Designing a helical minibinder against UPF0102 protein BVG79_00261

The target was BVG79_00261, a UPF0102 family protein from Rhodobacterales. Its binding site combined one face of a helix with neighboring strands and loops, mixing hydrophobic and charged side chains. The binder had 93 residues in three helices. Nothing here was made or tested, and all structures and binding effects are predictions.

Target sequence: MTNGLRNTLQGAAAEDAVLRHYQALGANLLHRRWRGAGAEIDLILQHADLTLFVEVKSAPTFDRAAFALSPAQAQRIIRAADSYMAGRLQPTRLDLALVDGQGHVRVIENAFFI

Starting binder sequence: MSELEEEVEDAKSMLRIILYNFAYNFLKAVEEGEEAIREALREFKKALVKFVAFFARVLMESPELLKSLAKELEKFIKELKKMVEEYKRRRRR

The two are predicted to dock like this:
């Protein structure tokens, strides 16, 4: 019997589902798995004047996926996003995108503030 | 051995992100009216209070951090005024 975790949407497939979600809303992909300041940001997108930094978490349920973001990881992602902006004065949002075991996407906007 | 220095950079990075996110939330709230603006300001205040509480030790141990944060805020206020003016030009009725 296959472990149920193997039936959970894999990281790359989860990122694809999230990317399609944002593209349907009119966002354009800038970078995937961008590395800076010692961290990796899953998706960087542009939607009109807004620069979006998205962390993707997947699990069998949305509640389980939400627990996957630790405070330490959140701080590293914040540092990386700040590095990416490099002093550009542009509206920014950091989102947590959750993918459940069936590939459904739920976004928590502004999820990285304390 | 640069834990304090790393914490200082973390604080500066978090403040910048809070400020630019507020710019987004504020401009969006202007479309929706006074109630949305009050909520955006309330959430911004909450974020700043939590920021100060979280970085309280770093702020006490690095007096220069407070000066640096004040400069960031002054810069942000100037840029936010420009963003509001540009936003109004694009959203004429």
């Amino acid at each position: 019997m296959t472990n149920g975790l193997r039936n959970t949407l894999q990281g790359a497939a989860a990122e694809d589902a999230v990317l399609r979600h944002y593209q349907a809303l009119g966002a354009n992909l800038l970078h995937r798995r961008w590395r800076g300041a010692g961290a990796e940001i899953d998706l960087i997108l542009q939607h009109a004047d807004l620069t979006l930094f998205v962390e993707v978490k997947s699990a069998p349920t949305f509640d389980r996926a939400a627990f996957a973001l630790s405070p330490a990881q959140a701080q590293r992602i914040i540092r990386a996003a700040d590095s990416y902006m490099a002093g550009r004065l542009q509206p920014t949002r950091l989102d947590l995108a959750l993918v459940d075991g069936q590939g459904h996407v739920r976004v928590i906007e502004n999820a990285f503030f304390i | 051995m640069s834990e304090l220095e790393e914490e200082v950079e973390d604080a500066k990075s978090m403040l910048r992100i809070i400020l630019y996110n507020f710019a987004y939330n504020f401009l969006k709230a202007v479309e929706e009216g006074e109630e949305a603006i009050r909520e955006a300001l309330r959430e911004f205040k909450k974020a700043l209070v939590k920021f100060v509480a979280f970085f309280a030790r770093v702020l006490m141990e690095s007096p220069e951090l407070l000066k640096s944060l004040a400069k960031e805020l002054e810069k942000f206020i100037k840029e936010l005024k420009k963003m509001v003016e540009e936003y109004k030009r694009r959203r004429r009725r």

At the start, the binder's first helix ran from target Gln75, Arg79 and Asp82 toward target Pro91 and Thr92. Its second helix reached target Ile114, and its third lay beside target Leu89. Each design changed the best design so far and was compared with it.

Asn21Asp, in the first helix, sent computed binding down. Binder Asn21 had hydrogen-bonded to target Asn110 and the backbone of target Thr92, and with aspartate the complex could not be placed reliably. An amide can donate hydrogen bonds and a carboxylate cannot, which may explain the loss.

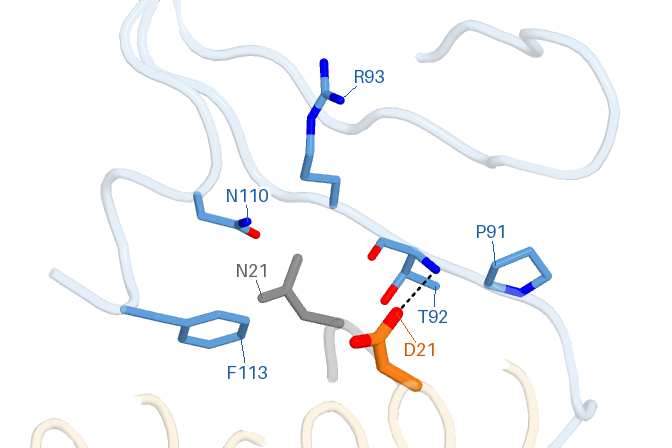
Asn21Asp near target Thr92, Asn110 and Phe113, with the old side chain gray, the new one orange and target residues blue. Dashes in these pictures mark polar contacts in a single prediction; the text follows the consensus of the predictions, so the two can differ.

Met14Thr, also in the first helix, ranked higher and was kept. Methionine had rested against target Ile78 and Ile114, whereas threonine hydrogen-bonded to target Gln75. A small polar side chain apparently suited this spot better than a long hydrophobic one.

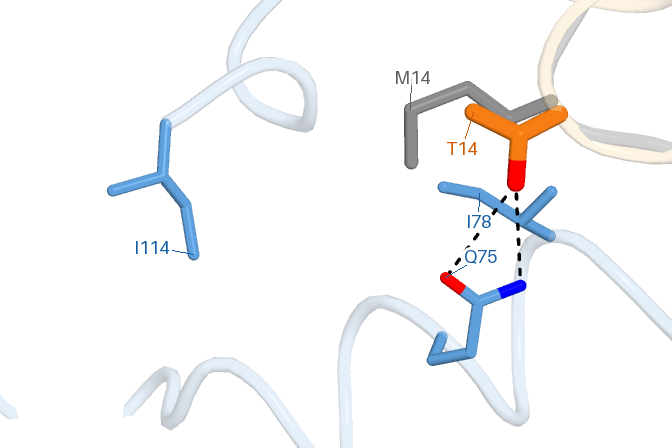
Met14Thr with target Gln75, Ile78 and Ile114.

With Phe55Ile, in the second helix, computed binding held about level, and the change was set aside. The ring had only grazed target Gln75, so little was lost when isoleucine made no lasting contact.

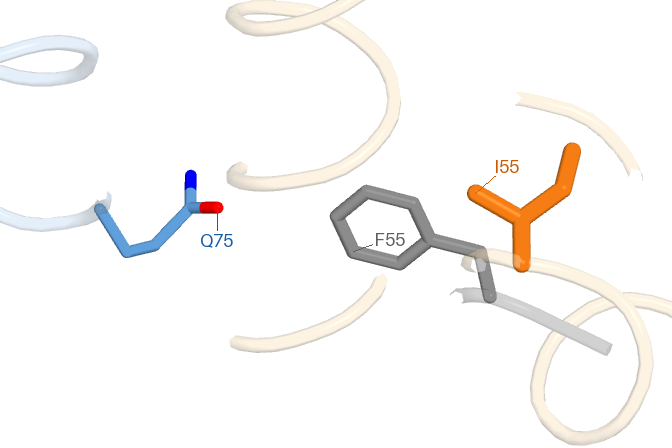
Phe55Ile beside target Gln75.

Met83Leu, in the third helix, raised computed binding and was carried forward. Methionine had lain against target Leu89 and Pro91, while leucine merely brushed Leu89. These contacts did not explain the gain, though leucine is less flexible and fits well in helices.

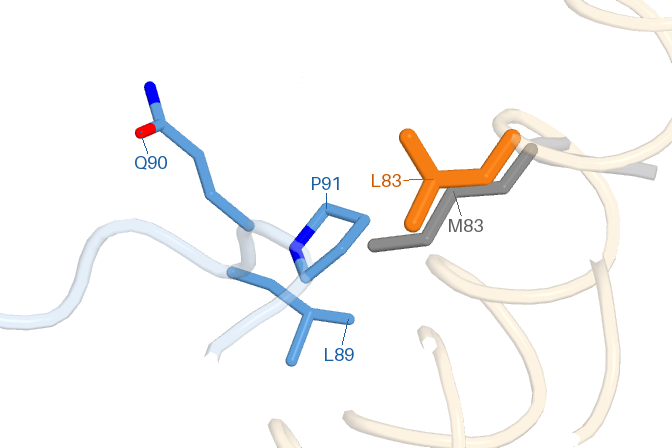
Met83Leu with target Leu89, Gln90 and Pro91.

Glu79Asp, one turn earlier, ranked higher and became the best design so far. Glutamate had skimmed target Leu89, but aspartate settled against it, and binder Leu83 now met target Pro91. The shorter side chain may have let the third helix sit more snugly against this loop.

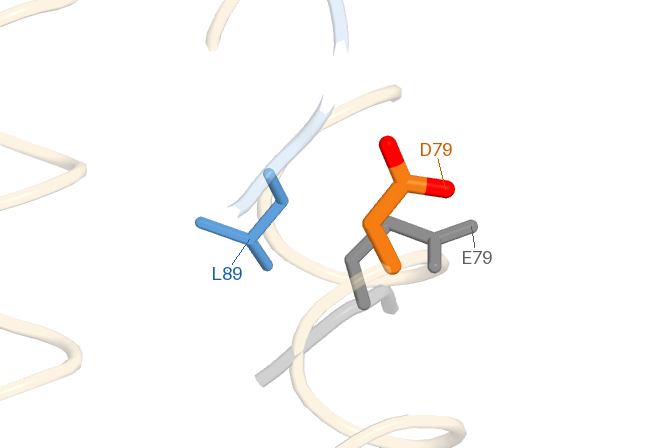
Glu79Asp beside target Leu89.

Computed binding went up with Asn25Glu/Leu41Ile/Lys50Arg, and all three changes stayed. Binder Glu25, in the first helix, formed a hydrogen bond to target Asn110 that asparagine had not made. In the second helix, position 41 remained off the interface, and Arg50 lightly touched target Phe113 and Ile114, where lysine had leaned on Ile114. The new bond may have helped, but no change was tried alone.

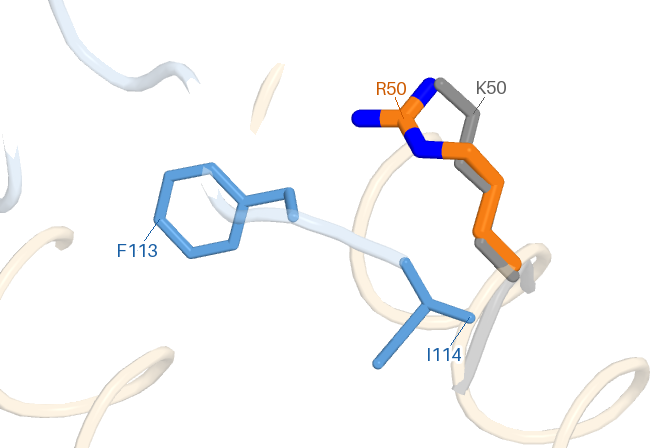
Lys50Arg with target Phe113 and Ile114.

Ala56Lys, in the second helix, ranked about the same and was not kept. Neither side chain engaged the target, so the added charge had no evident partner there.

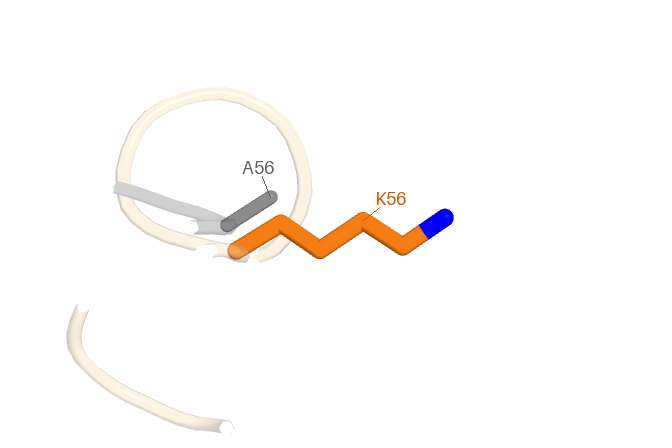
Ala56Lys, with no target residue close enough to draw.

Ile17Met/Ala47Ile/Leu73Trp ranked higher and became the best design so far. In the first helix, binder Ile17 had touched target Ile78, Ala81, Asp82 and Leu94. Methionine gave up Leu94, kept the others and reached target Phe53, Met85 and Phe113. Binder Ile47 newly brushed target Phe113, while position 73 stayed clear of the target. A flexible side chain filling a hydrophobic pocket was a plausible cause, although the three changes shared the credit.

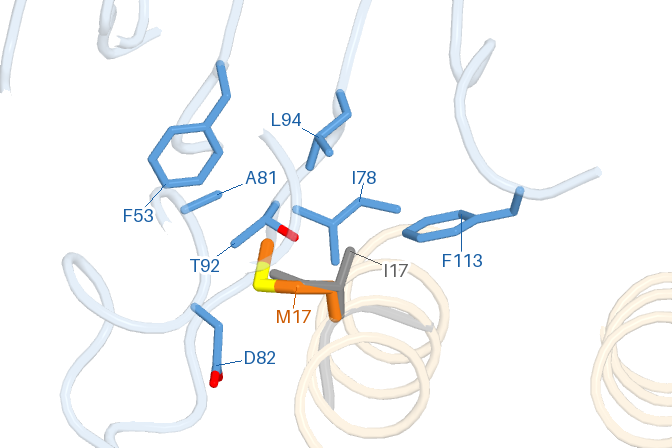
Ile17Met among target Phe53, Ile78, Ala81, Leu94 and Phe113.

Arg90Phe, late in the third helix, brought computed binding down. Arginine had formed a salt bridge with target Asp49, and the uncharged ring found no partner. Binder Lys75 also lost its hydrogen bond to the backbone of target Gly87, and binder Phe76 and Leu83 left target Leu89 and Pro91, respectively. Despite new contacts from the first helix, the design ranked lower, suggesting that the bridge had anchored the third.

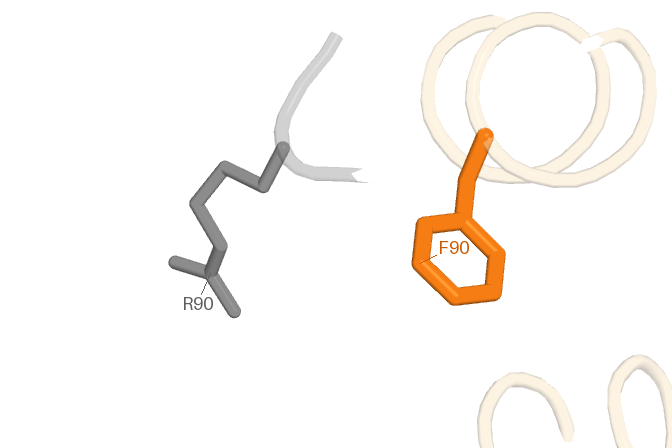
Arg90Phe, with the old binder laid onto the new pose and no target residue close enough to draw.

Phe76Tyr, in the same helix, ranked far lower. Phenylalanine had pressed against target Leu89, but tyrosine did not, and binder Lys75 and Leu83 again parted from target Gly87 and Pro91. The added hydroxyl probably fitted poorly in this hydrophobic spot, and new hydrogen bonds from binder Tyr24 and Glu25 did not compensate.

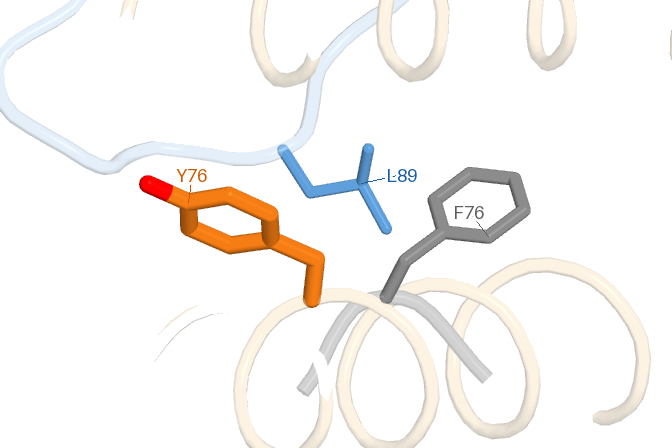
Phe76Tyr beside target Leu89.

Computed binding fell sharply with Met17Ser/Tyr24Trp/Arg50Lys. Binder Met17 had filled the pocket, Tyr24 had lain against target Leu50 and Pro91, and Arg50 against target Ile114. Afterward no dependable binding arrangement emerged. Serine would leave the pocket largely empty and tryptophan might crowd its neighbors, but their effects could not be separated.

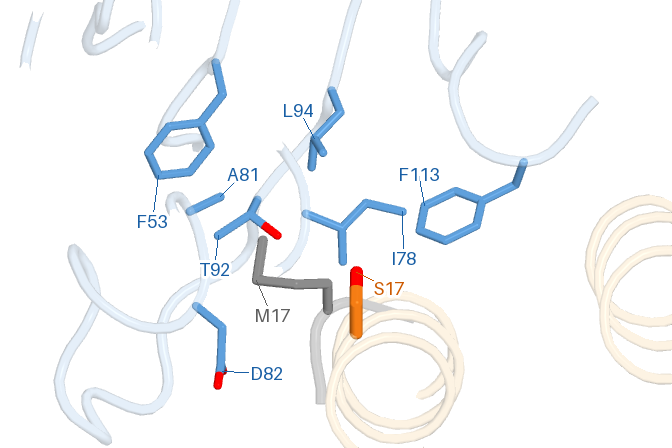
Met17Ser with target Phe53, Ile78, Ala81, Leu94 and Phe113.

Asp10Leu/Tyr20Ile/Asp79Glu ranked far lower. In the first helix, Leu10 still touched target Gln75 and Arg79 but could not form aspartate's salt bridge to Arg79. Binder Tyr20 had spanned target Met85, Arg88, Leu89 and Thr92, with a backbone-to-backbone hydrogen bond to Thr92, whereas isoleucine retained only Leu89. Binder Glu79 restored the weaker touch on target Leu89, undoing an earlier gain. All three changes could have contributed.

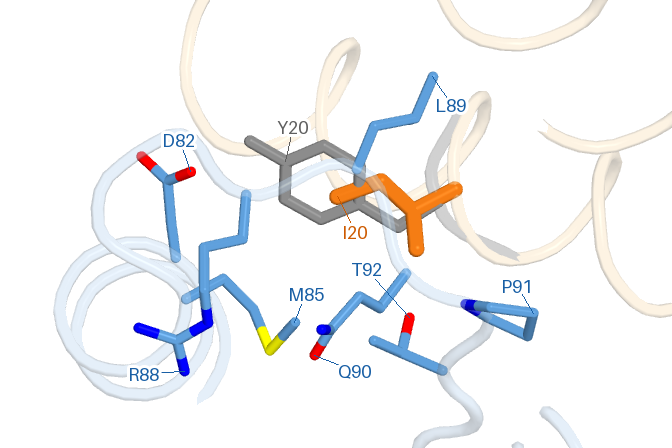
Tyr20Ile with target Met85, Arg88, Leu89 and Thr92.

Asn21Asp/Phe54Ala/Leu83Phe caused a large drop in computed binding. Binder Asp21 rested against target Phe113 without asparagine's hydrogen bonds to target Thr92 and Asn110. Ala54 gave up a faint contact with target Gln75, and Phe83 added target Gln90 to its neighbors Leu89 and Pro91. Asn21Asp was the likeliest cause, having already ranked lower alone.

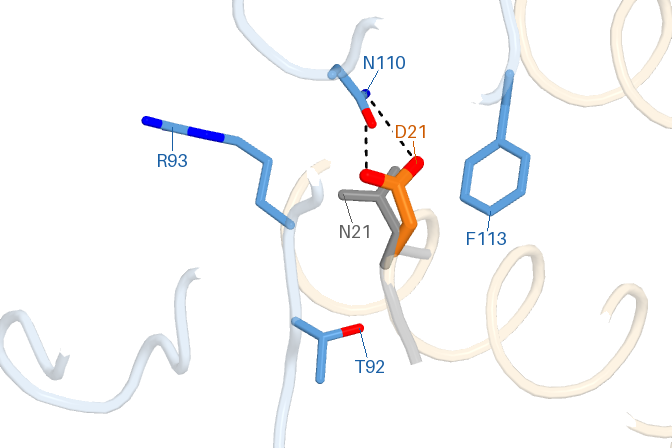
Asn21Asp with target Thr92, Arg93, Asn110 and Phe113.

Leu80Ile, in the third helix, ranked lower. Leucine had only skimmed target Leu89, yet with isoleucine that contact vanished, as did those of binder Lys75 with target Gly87, Phe76 with target Leu89, and Leu83 with target Pro91. Branching next to the backbone may have shifted the helix.

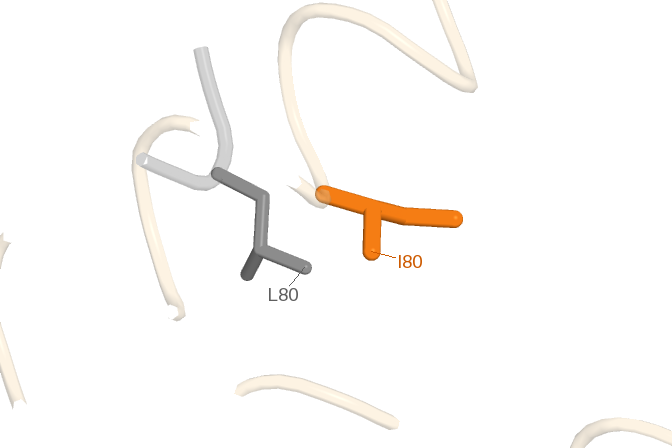
Leu80Ile, with the old binder laid onto the new pose and no target residue close enough to draw.

Arg38Lys/Phe54Asp/Tyr87Trp left computed binding essentially unchanged and was not adopted. Binder position 38 stayed off the interface, while positions 54 and 87 lost glancing contacts with target Gln75 and Asp49, respectively. These positions seemed peripheral, although new hydrogen bonds from binder Tyr24 and Arg50 could have masked a cost.

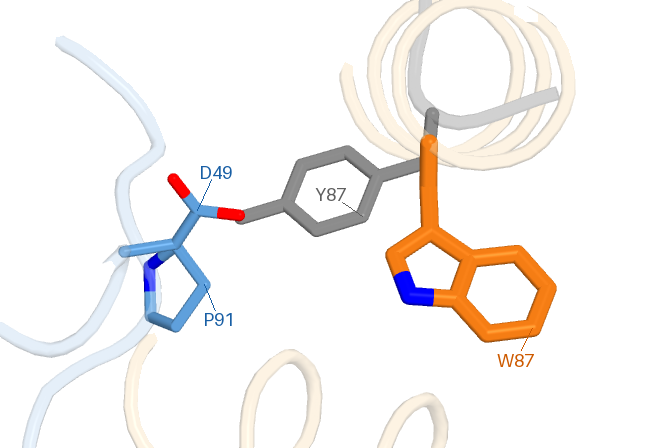
Tyr87Trp with target Asp49 and Pro91.

Computed binding went down with Asp79Thr. Threonine still met target Leu89, but binder Leu83 lost target Leu89 and Pro91, and binder Met17 lost target Met85. Since both threonine and glutamate ranked below aspartate, the precise shape here probably mattered for seating neighboring residues.

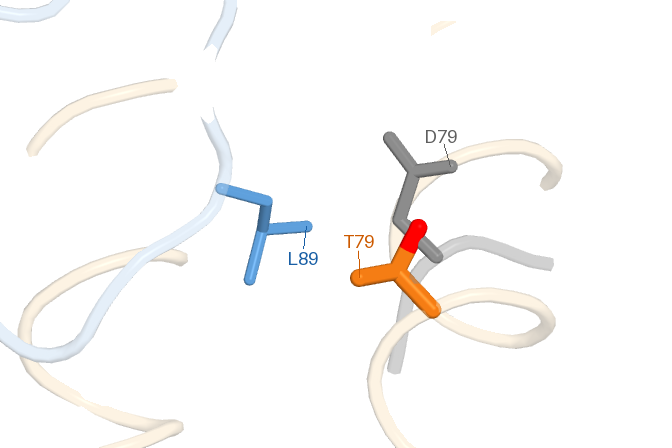
Asp79Thr beside target Leu89.

Thr14Gly/Phe55Asn/Asp79Trp ranked lower. Binder Gly14 only grazed target Ile78 and lacked threonine's hydrogen bond to target Gln75, while Asn55 lost a light touch on Gln75. Binder Trp79 spread from target Leu89 onto Gln90 and Pro91, but binder Arg16, Met17 and Tyr20 each lost some packing. Glycine may have weakened the first helix or tryptophan may have displaced it, and this design could not tell which.

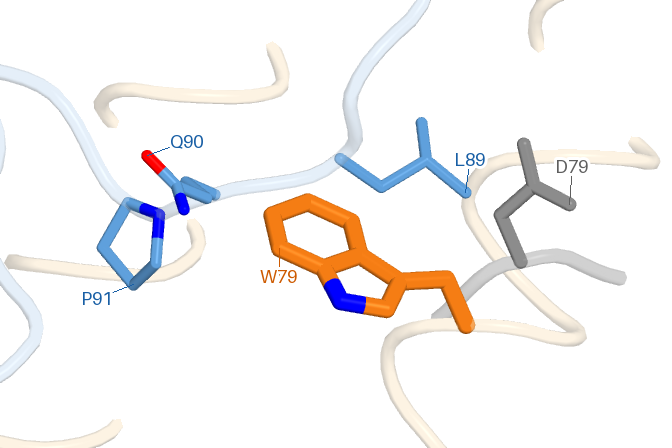
Asp79Trp with target Leu89, Gln90 and Pro91.

With Asp10Glu, computed binding dropped steeply. Glutamate kept the charge and the contact with target Gln75, but the salt bridge to target Arg79 disappeared, and binder Met17 lost target Met85. The extra methylene probably put the carboxylate in the wrong place to pair.

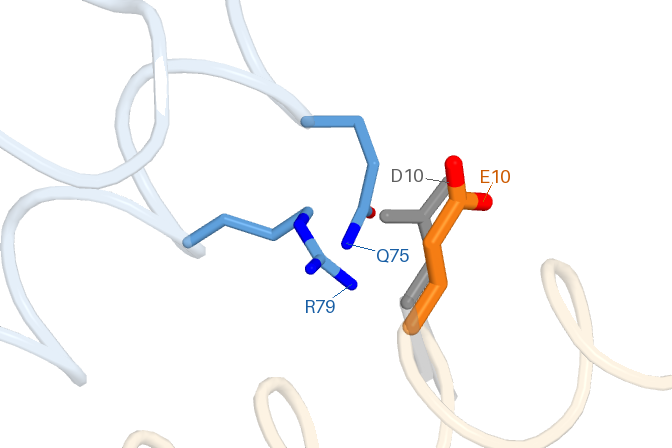
Asp10Glu with target Gln75 and Arg79.

The best design overall carried Met14Thr/Ile17Met/Asn25Glu/Leu41Ile/Ala47Ile/Lys50Arg/Leu73Trp/Glu79Asp/Met83Leu. It ranked far higher than the start, and its interface was predicted with confidence.

Final binder sequence: MSELEEEVEDAKSTLRMILYNFAYEFLKAVEEGEEAIREAIREFKKILVRFVAFFARVLMESPELLKSLAKEWEKFIKDLKKLVEEYKRRRRR

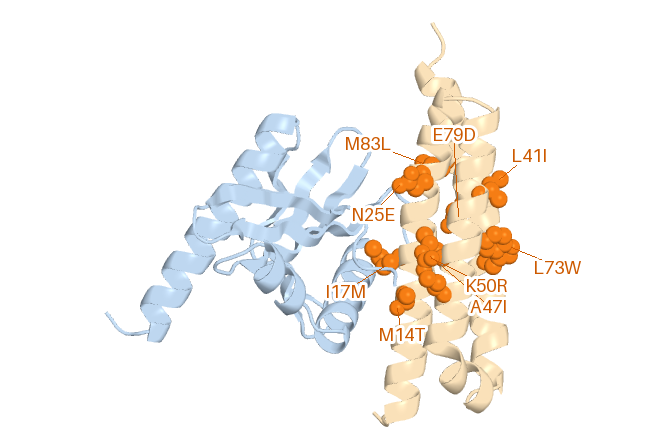
The whole final complex, with the target pale blue, the binder pale orange and side chains that differ from the start as orange spheres.

The predictions favored a first helix with precisely placed polar groups: binder Asp10 paired with target Arg79, Thr14 bonded to target Gln75, and Asn21 bonded to target Thr92 and Asn110. Binder Ser13 and Arg16 held target Asp82, though neither was varied. Large side chains lay nearby, with binder Met17 in the hydrophobic pocket, Tyr20 across target Met85 and Leu89, and Tyr24 against target Pro91, but these were changed only in combinations. On the third helix, the predictions favored binder Phe76, Asp79, Leu80 and Leu83 around target Leu89, and a positive Arg90 facing target Asp49.

They disfavored a longer acid at binder position 10, an acid at 21, a hydroxyl on the ring at 76, threonine at 79, isoleucine at 80 and an uncharged ring at 90. Binder positions 55 and 56 appeared tolerant, but near target Arg79 and Leu89 even a conservative change could lower computed binding.